The target was a tail fiber protein from Cyanophyceae.

Target sequence: MTQETETNLETTALPVIQGVPIGTILPYGGDVYASSVRVSLANQGWLVCDGEQYDVTDYPDLSQVIGFFFGGNLRNQFNVPDLRGMFLRGVDGGAGKDPDAKSRVALVNGGNTGDNVGSYQQDEFKTHNHKIMLWPRSFRGADGDDKPYDNQGSVDGSTSDSGGNETRPKNIYVNYIIKAKNV

Starting nanobody (VHH), numbered sequentially along the chain: QVQLVESGGGLVQAGDSLRLSCAASGRVSSIYAMAWFRQAPGKEREFVAAIRWVEGGKYYADSVRGRFTISKDNAKNTVNLRMNSLKSEDTAIYYCAALPESLSLRSLQPSKADYWGQGTQVTVSS

All structures and binding effects described here were predicted by computation, and none was measured.

The first step changed the nanobody's tyrosine 32 to glutamate and glycine 57 to tyrosine, and the design ranked far lower. Tyr32, in CDR1, had rested against the target's helical Ser35 and Val39, while Gly57, in CDR2, only grazed target Gln53 and Tyr54. No reliable pose emerged for the variant. Either the loss of an aromatic contact or the added bulk at 57 could have been responsible. The starting design remained the parent sequence.

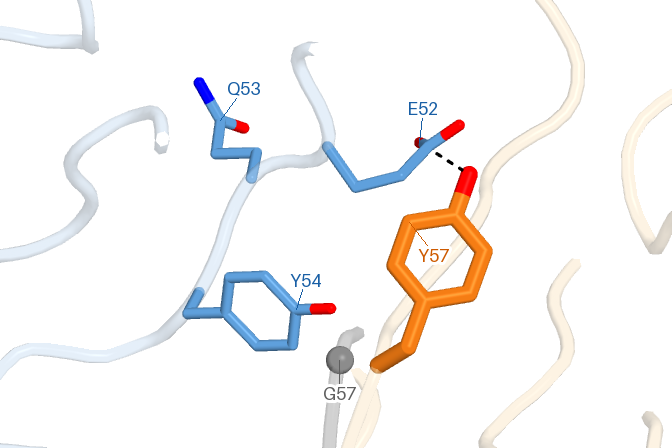
Glycine 57 to tyrosine beside target Glu52, Gln53 and Tyr54, with the old side chain gray, the new one orange and target residues blue. Dashes in these pictures mark polar contacts in a single prediction; a bond that most other predictions lack is treated as absent in the text.

Changing glycine 56 to glutamine was predicted to weaken binding greatly. This CDR2 glycine had made only glancing contact with target Tyr54 and Asp58, and the variant could not be placed with confidence. Glycine allows backbone angles that other residues resist, so the loop may have needed it to turn. The replacement was dropped.

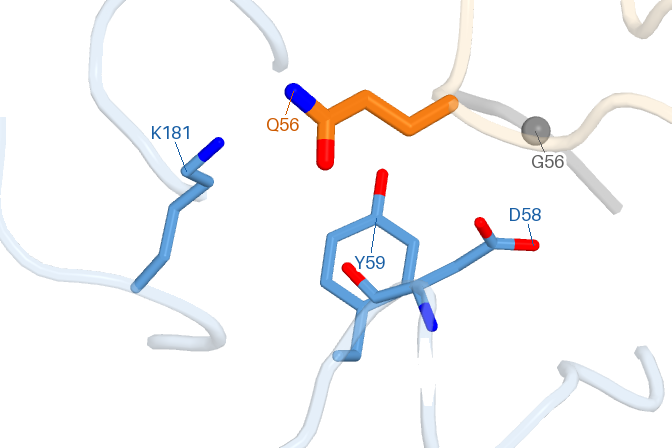
Glycine 56 to glutamine, with target Asp58, Tyr59 and Lys181.

With serine 104 to aspartate, the modelled interaction got stronger. The CDR3 serine had no consistent partner, whereas the aspartate formed a salt bridge with Arg84 in a target loop. That charge pairing was the likely benefit, although other contacts moved too. Nanobody Lys58, for example, gained a backbone hydrogen bond with target Gln53 and lost its salt bridge with target Asp58. Asp104 entered the parent sequence.

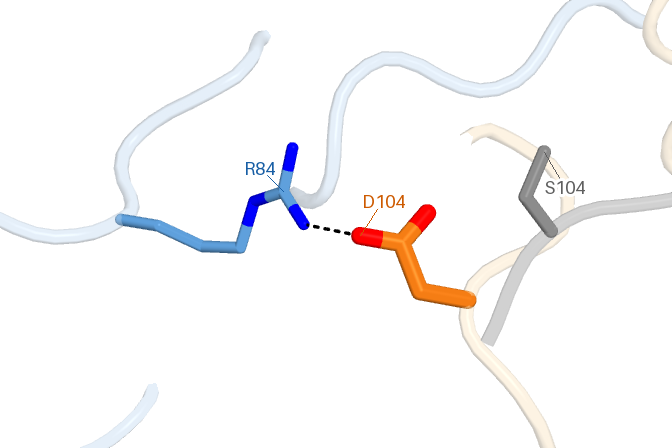
Serine 104 to aspartate, with target Arg84.

Glutamate 55 to serine, in CDR2, left the ranking about the same. Serine gave up the salt bridge with target Arg38 but preserved the backbone hydrogen bond to target Tyr59, and nanobody Glu101 picked up contacts with target Ser36. The salt bridge therefore seemed dispensable or readily offset. The parent sequence kept its glutamate.

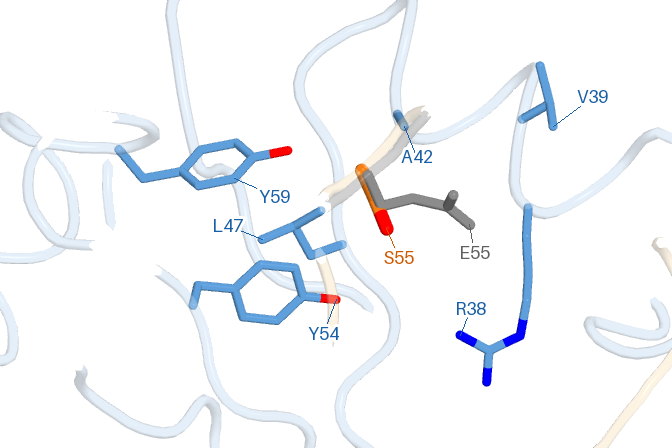
Glutamate 55 to serine, with target Arg38, Val39, Ala42, Leu47, Tyr54 and Tyr59.

The next step combined glutamate 55 to alanine, lysine 58 to arginine, leucine 103 to glycine and aspartate 104 to leucine, and was expected to reduce affinity sharply. The model found no dependable pose. The replacements removed the charges that had paired with target Arg38 and Arg84, and altered the lysine that had paired with target Asp55. Leu103 had no regular contact, though glycine there might have loosened CDR3. Losing Asp104 was a plausible cause, but the effects could not be separated, and all four were discarded.

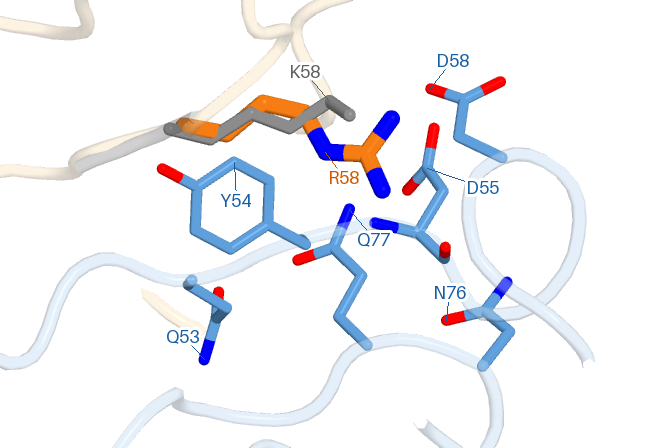
Lysine 58 to arginine, with the variant laid onto the earlier design's pose near target Gln53, Tyr54, Asp55 and Gln77.

Glycine 57 to valine ranked much lower. Valine pressed against target Glu52 and Tyr54, which glycine had hardly reached, but the nanobody shifted position. Its Arg52 lost both a salt bridge with target Glu52 and contact with target Arg38. The branched side chain was probably too bulky for this spot, so that its new contacts came at the expense of existing ones. Glycine stayed.

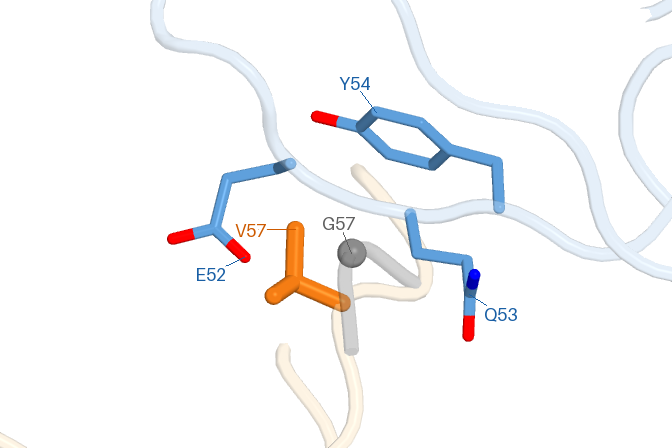
Glycine 57 to valine, with target Glu52, Gln53 and Tyr54.

Two CDR3 replacements, serine 102 to tyrosine and arginine 106 to proline, were together predicted to strengthen binding. Serine had only skimmed the target, while the tyrosine ring lay against its Tyr33 and Ala34. Next door, nanobody Glu101 gained hydrogen bonds with target Ser35 and Ser36. Proline surrendered the arginine's hydrogen bond to the target's Gly51 backbone and its salt bridge with Asp82, but also removed a positive charge close to target Arg84. The bridge from nanobody Glu55 to target Arg38 disappeared as well. Better packing or less repulsion could have explained the gain, and both replacements were carried forward.

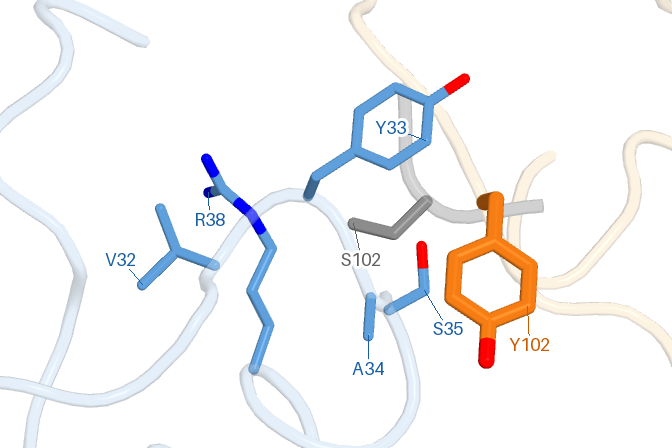
Serine 102 to tyrosine, with target Val32, Tyr33, Ala34, Ser35 and Arg38.

The modelled interaction got weaker when tyrosine 102 was changed to tryptophan. Tryptophan made a backbone hydrogen bond to target Ser35 but no longer sat against target Tyr33 and Ala34, and nanobody Leu103 lost its backbone hydrogen bond with Tyr33. The larger ring apparently fitted this surface less well, so tyrosine was retained.

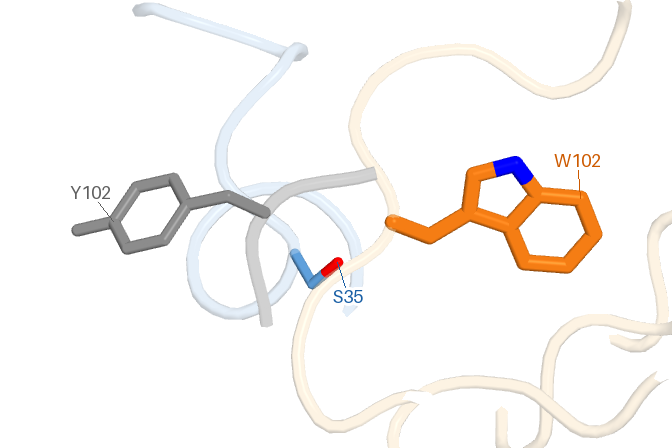
Tyrosine 102 to tryptophan near target Ser35, with the old binder laid onto the new pose.

Leucine 105 to phenylalanine, also in CDR3, was expected to enhance affinity. Leucine had scarcely met target Glu52, whereas phenylalanine packed against it. Glutamate has a short nonpolar stretch before its charged tip, and a broad ring may have covered that better. Phe105 joined the parent sequence.

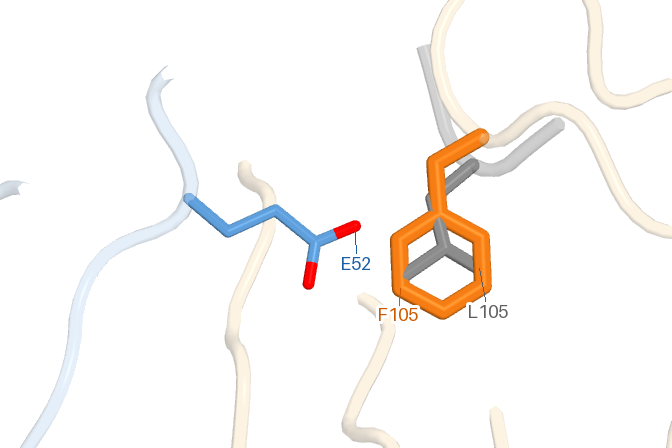
Leucine 105 to phenylalanine, with target Glu52.

Changing tyrosine 102 to asparagine lowered the ranking. In this parent sequence the tyrosine leaned on target Ala34, while asparagine touched target Tyr33 instead. That exchange alone explained little, but a small polar amide presumably buried less surface than the ring. It was not adopted.

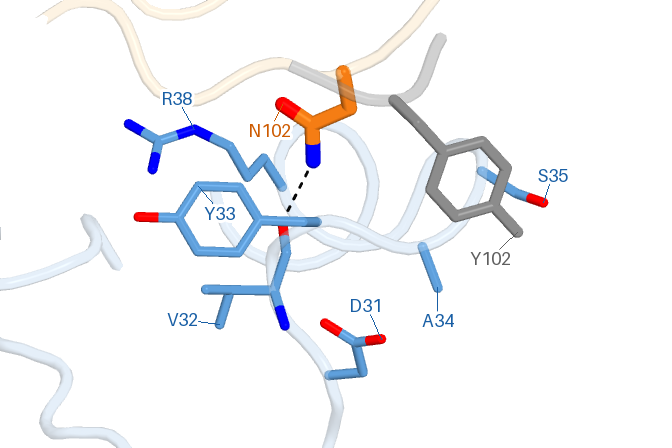
Tyrosine 102 to asparagine, with target Asp31, Val32, Tyr33, Ala34, Ser35 and Arg38.

A step combining glycine 57 to alanine, proline 100 to lysine, proline 106 to arginine and glutamine 109 to threonine was predicted to strengthen binding. Alanine nestled against target Glu52 and Tyr54 without the shift seen with valine, suggesting room for a methyl group. In CDR3, position 100 only brushed target Ser35 before and after, and position 109 had no lasting contact with either residue. The restored Arg106 again put a positive charge near target Arg84, so proline had evidently not been essential. Elsewhere, nanobody Tyr32, Glu55 and Lys58 gained packing against target Arg38, Leu47 and Asp55, respectively, while a few other contacts lapsed. Ala57 made the clearest new contact but was never tested alone. All four went into the parent sequence.

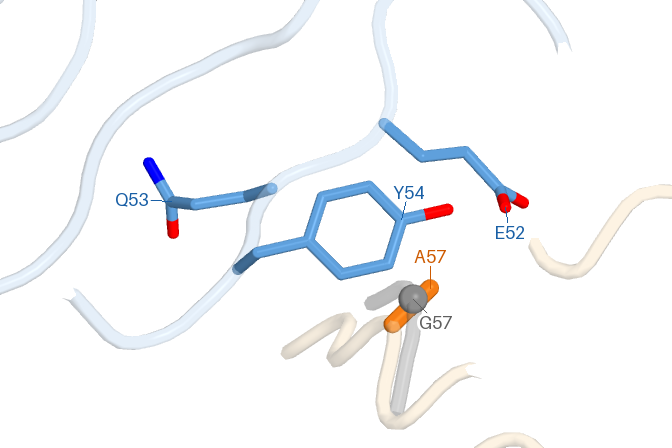
Glycine 57 to alanine, with target Glu52, Gln53 and Tyr54.

Tyrosine 102 to threonine was expected to reduce affinity. The ring now lay across target Tyr33, Ser35 and Arg38, and threonine kept only the Tyr33 and Arg38 contacts. Nanobody Glu101 also lost its hydrogen bond to Ser35, and new polar contacts from Arg106 to target Asp50 and Asp82 did not make up the difference. With larger and smaller residues both faring worse, tyrosine appeared to match this patch in size and shape, and it stayed.

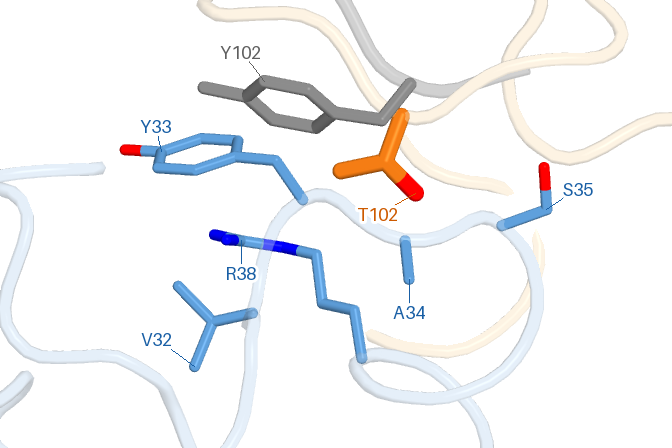
Tyrosine 102 to threonine, with target Val32, Tyr33, Ala34, Ser35 and Arg38.

For glutamate 101 to isoleucine, the modelled interaction got far weaker. The CDR3 glutamate had hydrogen-bonded to target Ser35, which isoleucine hardly contacted. A nonpolar side chain was probably a poor partner for that polar site, although one lost hydrogen bond did not fully account for so large a drop. Glu101 was kept.

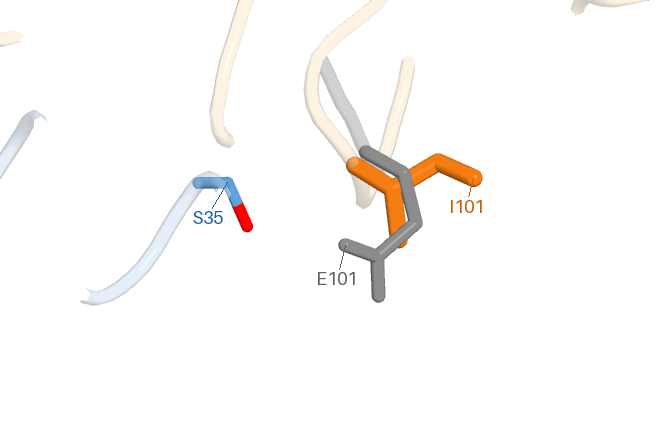
Glutamate 101 to isoleucine, with target Ser35.

Lysine 58 to leucine made essentially no difference to predicted binding. The backbone hydrogen bond with target Gln53 survived, while the salt bridge and packing with target Asp55 gave way to packing against target Tyr54 and Gln77. This CDR2 position seemed able to use either charge or nonpolar contact along the target's strands. The parent sequence was left unchanged.

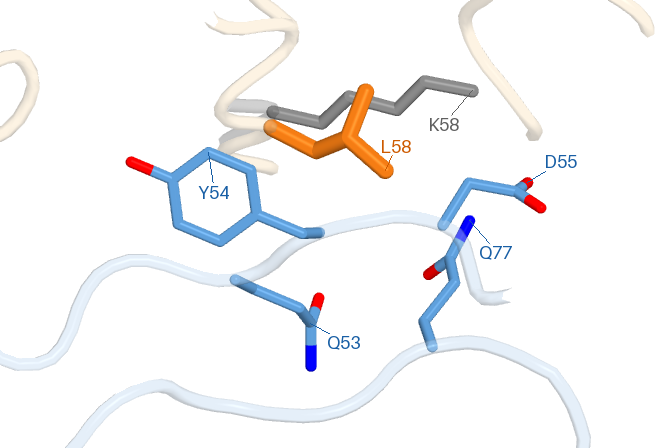
Lysine 58 to leucine, with target Gln53, Tyr54, Asp55 and Gln77.

Tyrosine 32 to asparagine ranked lower. The tyrosine had covered Ser35, Arg38 and Val39 on the target helix and hydrogen-bonded to Arg38, whereas asparagine offered only a hydrogen bond to Ser35. Nanobody Glu101 and Tyr102 also lost their contacts with that serine, despite new hydrogen bonds elsewhere. The ring's broad coverage of the helix was probably what mattered, and Tyr32 remained.

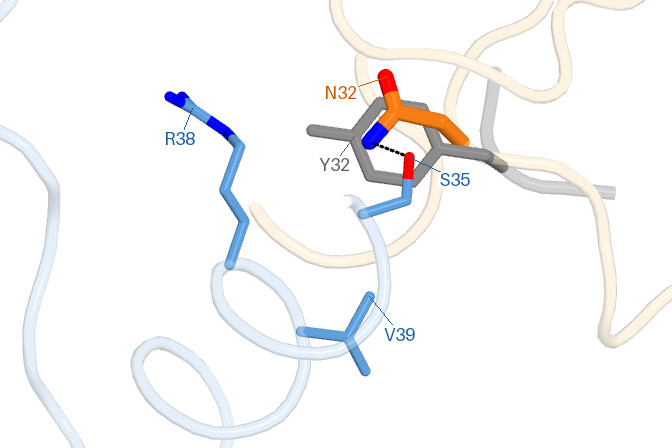
Tyrosine 32 to asparagine, with target Ser35, Arg38 and Val39.

The best design overall carried Ala57, Lys100, Tyr102, Asp104, Phe105 and Thr109. It ranked far higher than the starting nanobody, and its interface was predicted with confidence.

Final sequence: QVQLVESGGGLVQAGDSLRLSCAASGRVSSIYAMAWFRQAPGKEREFVAAIRWVEGAKYYADSVRGRFTISKDNAKNTVNLRMNSLKSEDTAIYYCAALKEYLDFRSLTPSKADYWGQGTQVTVSS

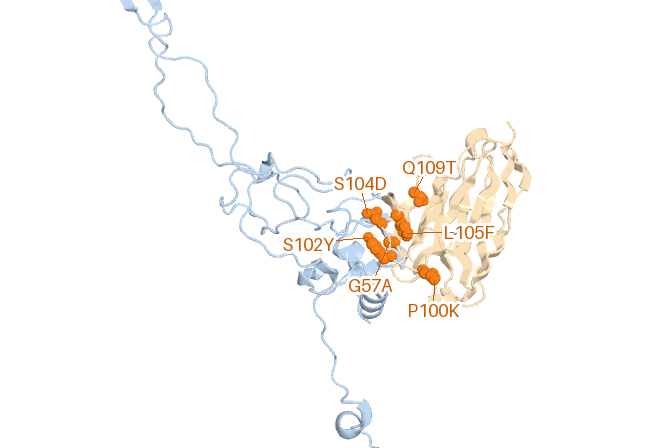
The whole final complex, with the target pale blue, the nanobody pale orange and side chains that differ from the start as orange spheres.

Around target Tyr33 and the helix bearing Ser35, Arg38 and Val39, the predictions favored tyrosines at nanobody positions 32 and 102, with glutamate at 101 as a polar partner for Ser35. They also favored aspartate at 104, opposite target Arg84, and phenylalanine at 105, although its contact with target Glu52 did not persist in the final model. Along target Glu52 to Asp55, they favored a compact CDR2, with glycine at 56, alanine or glycine at 57, and nanobody Arg52 paired with target Glu52. Positions 55 and 58 were more forgiving, keeping their backbone hydrogen bonds when either side-chain salt bridge was removed. The changes to avoid, by these predictions, were added bulk at 56, valine or probably anything larger at 57, a nonpolar residue such as isoleucine at 101, small polar residues in place of either tyrosine, and tryptophan at 102.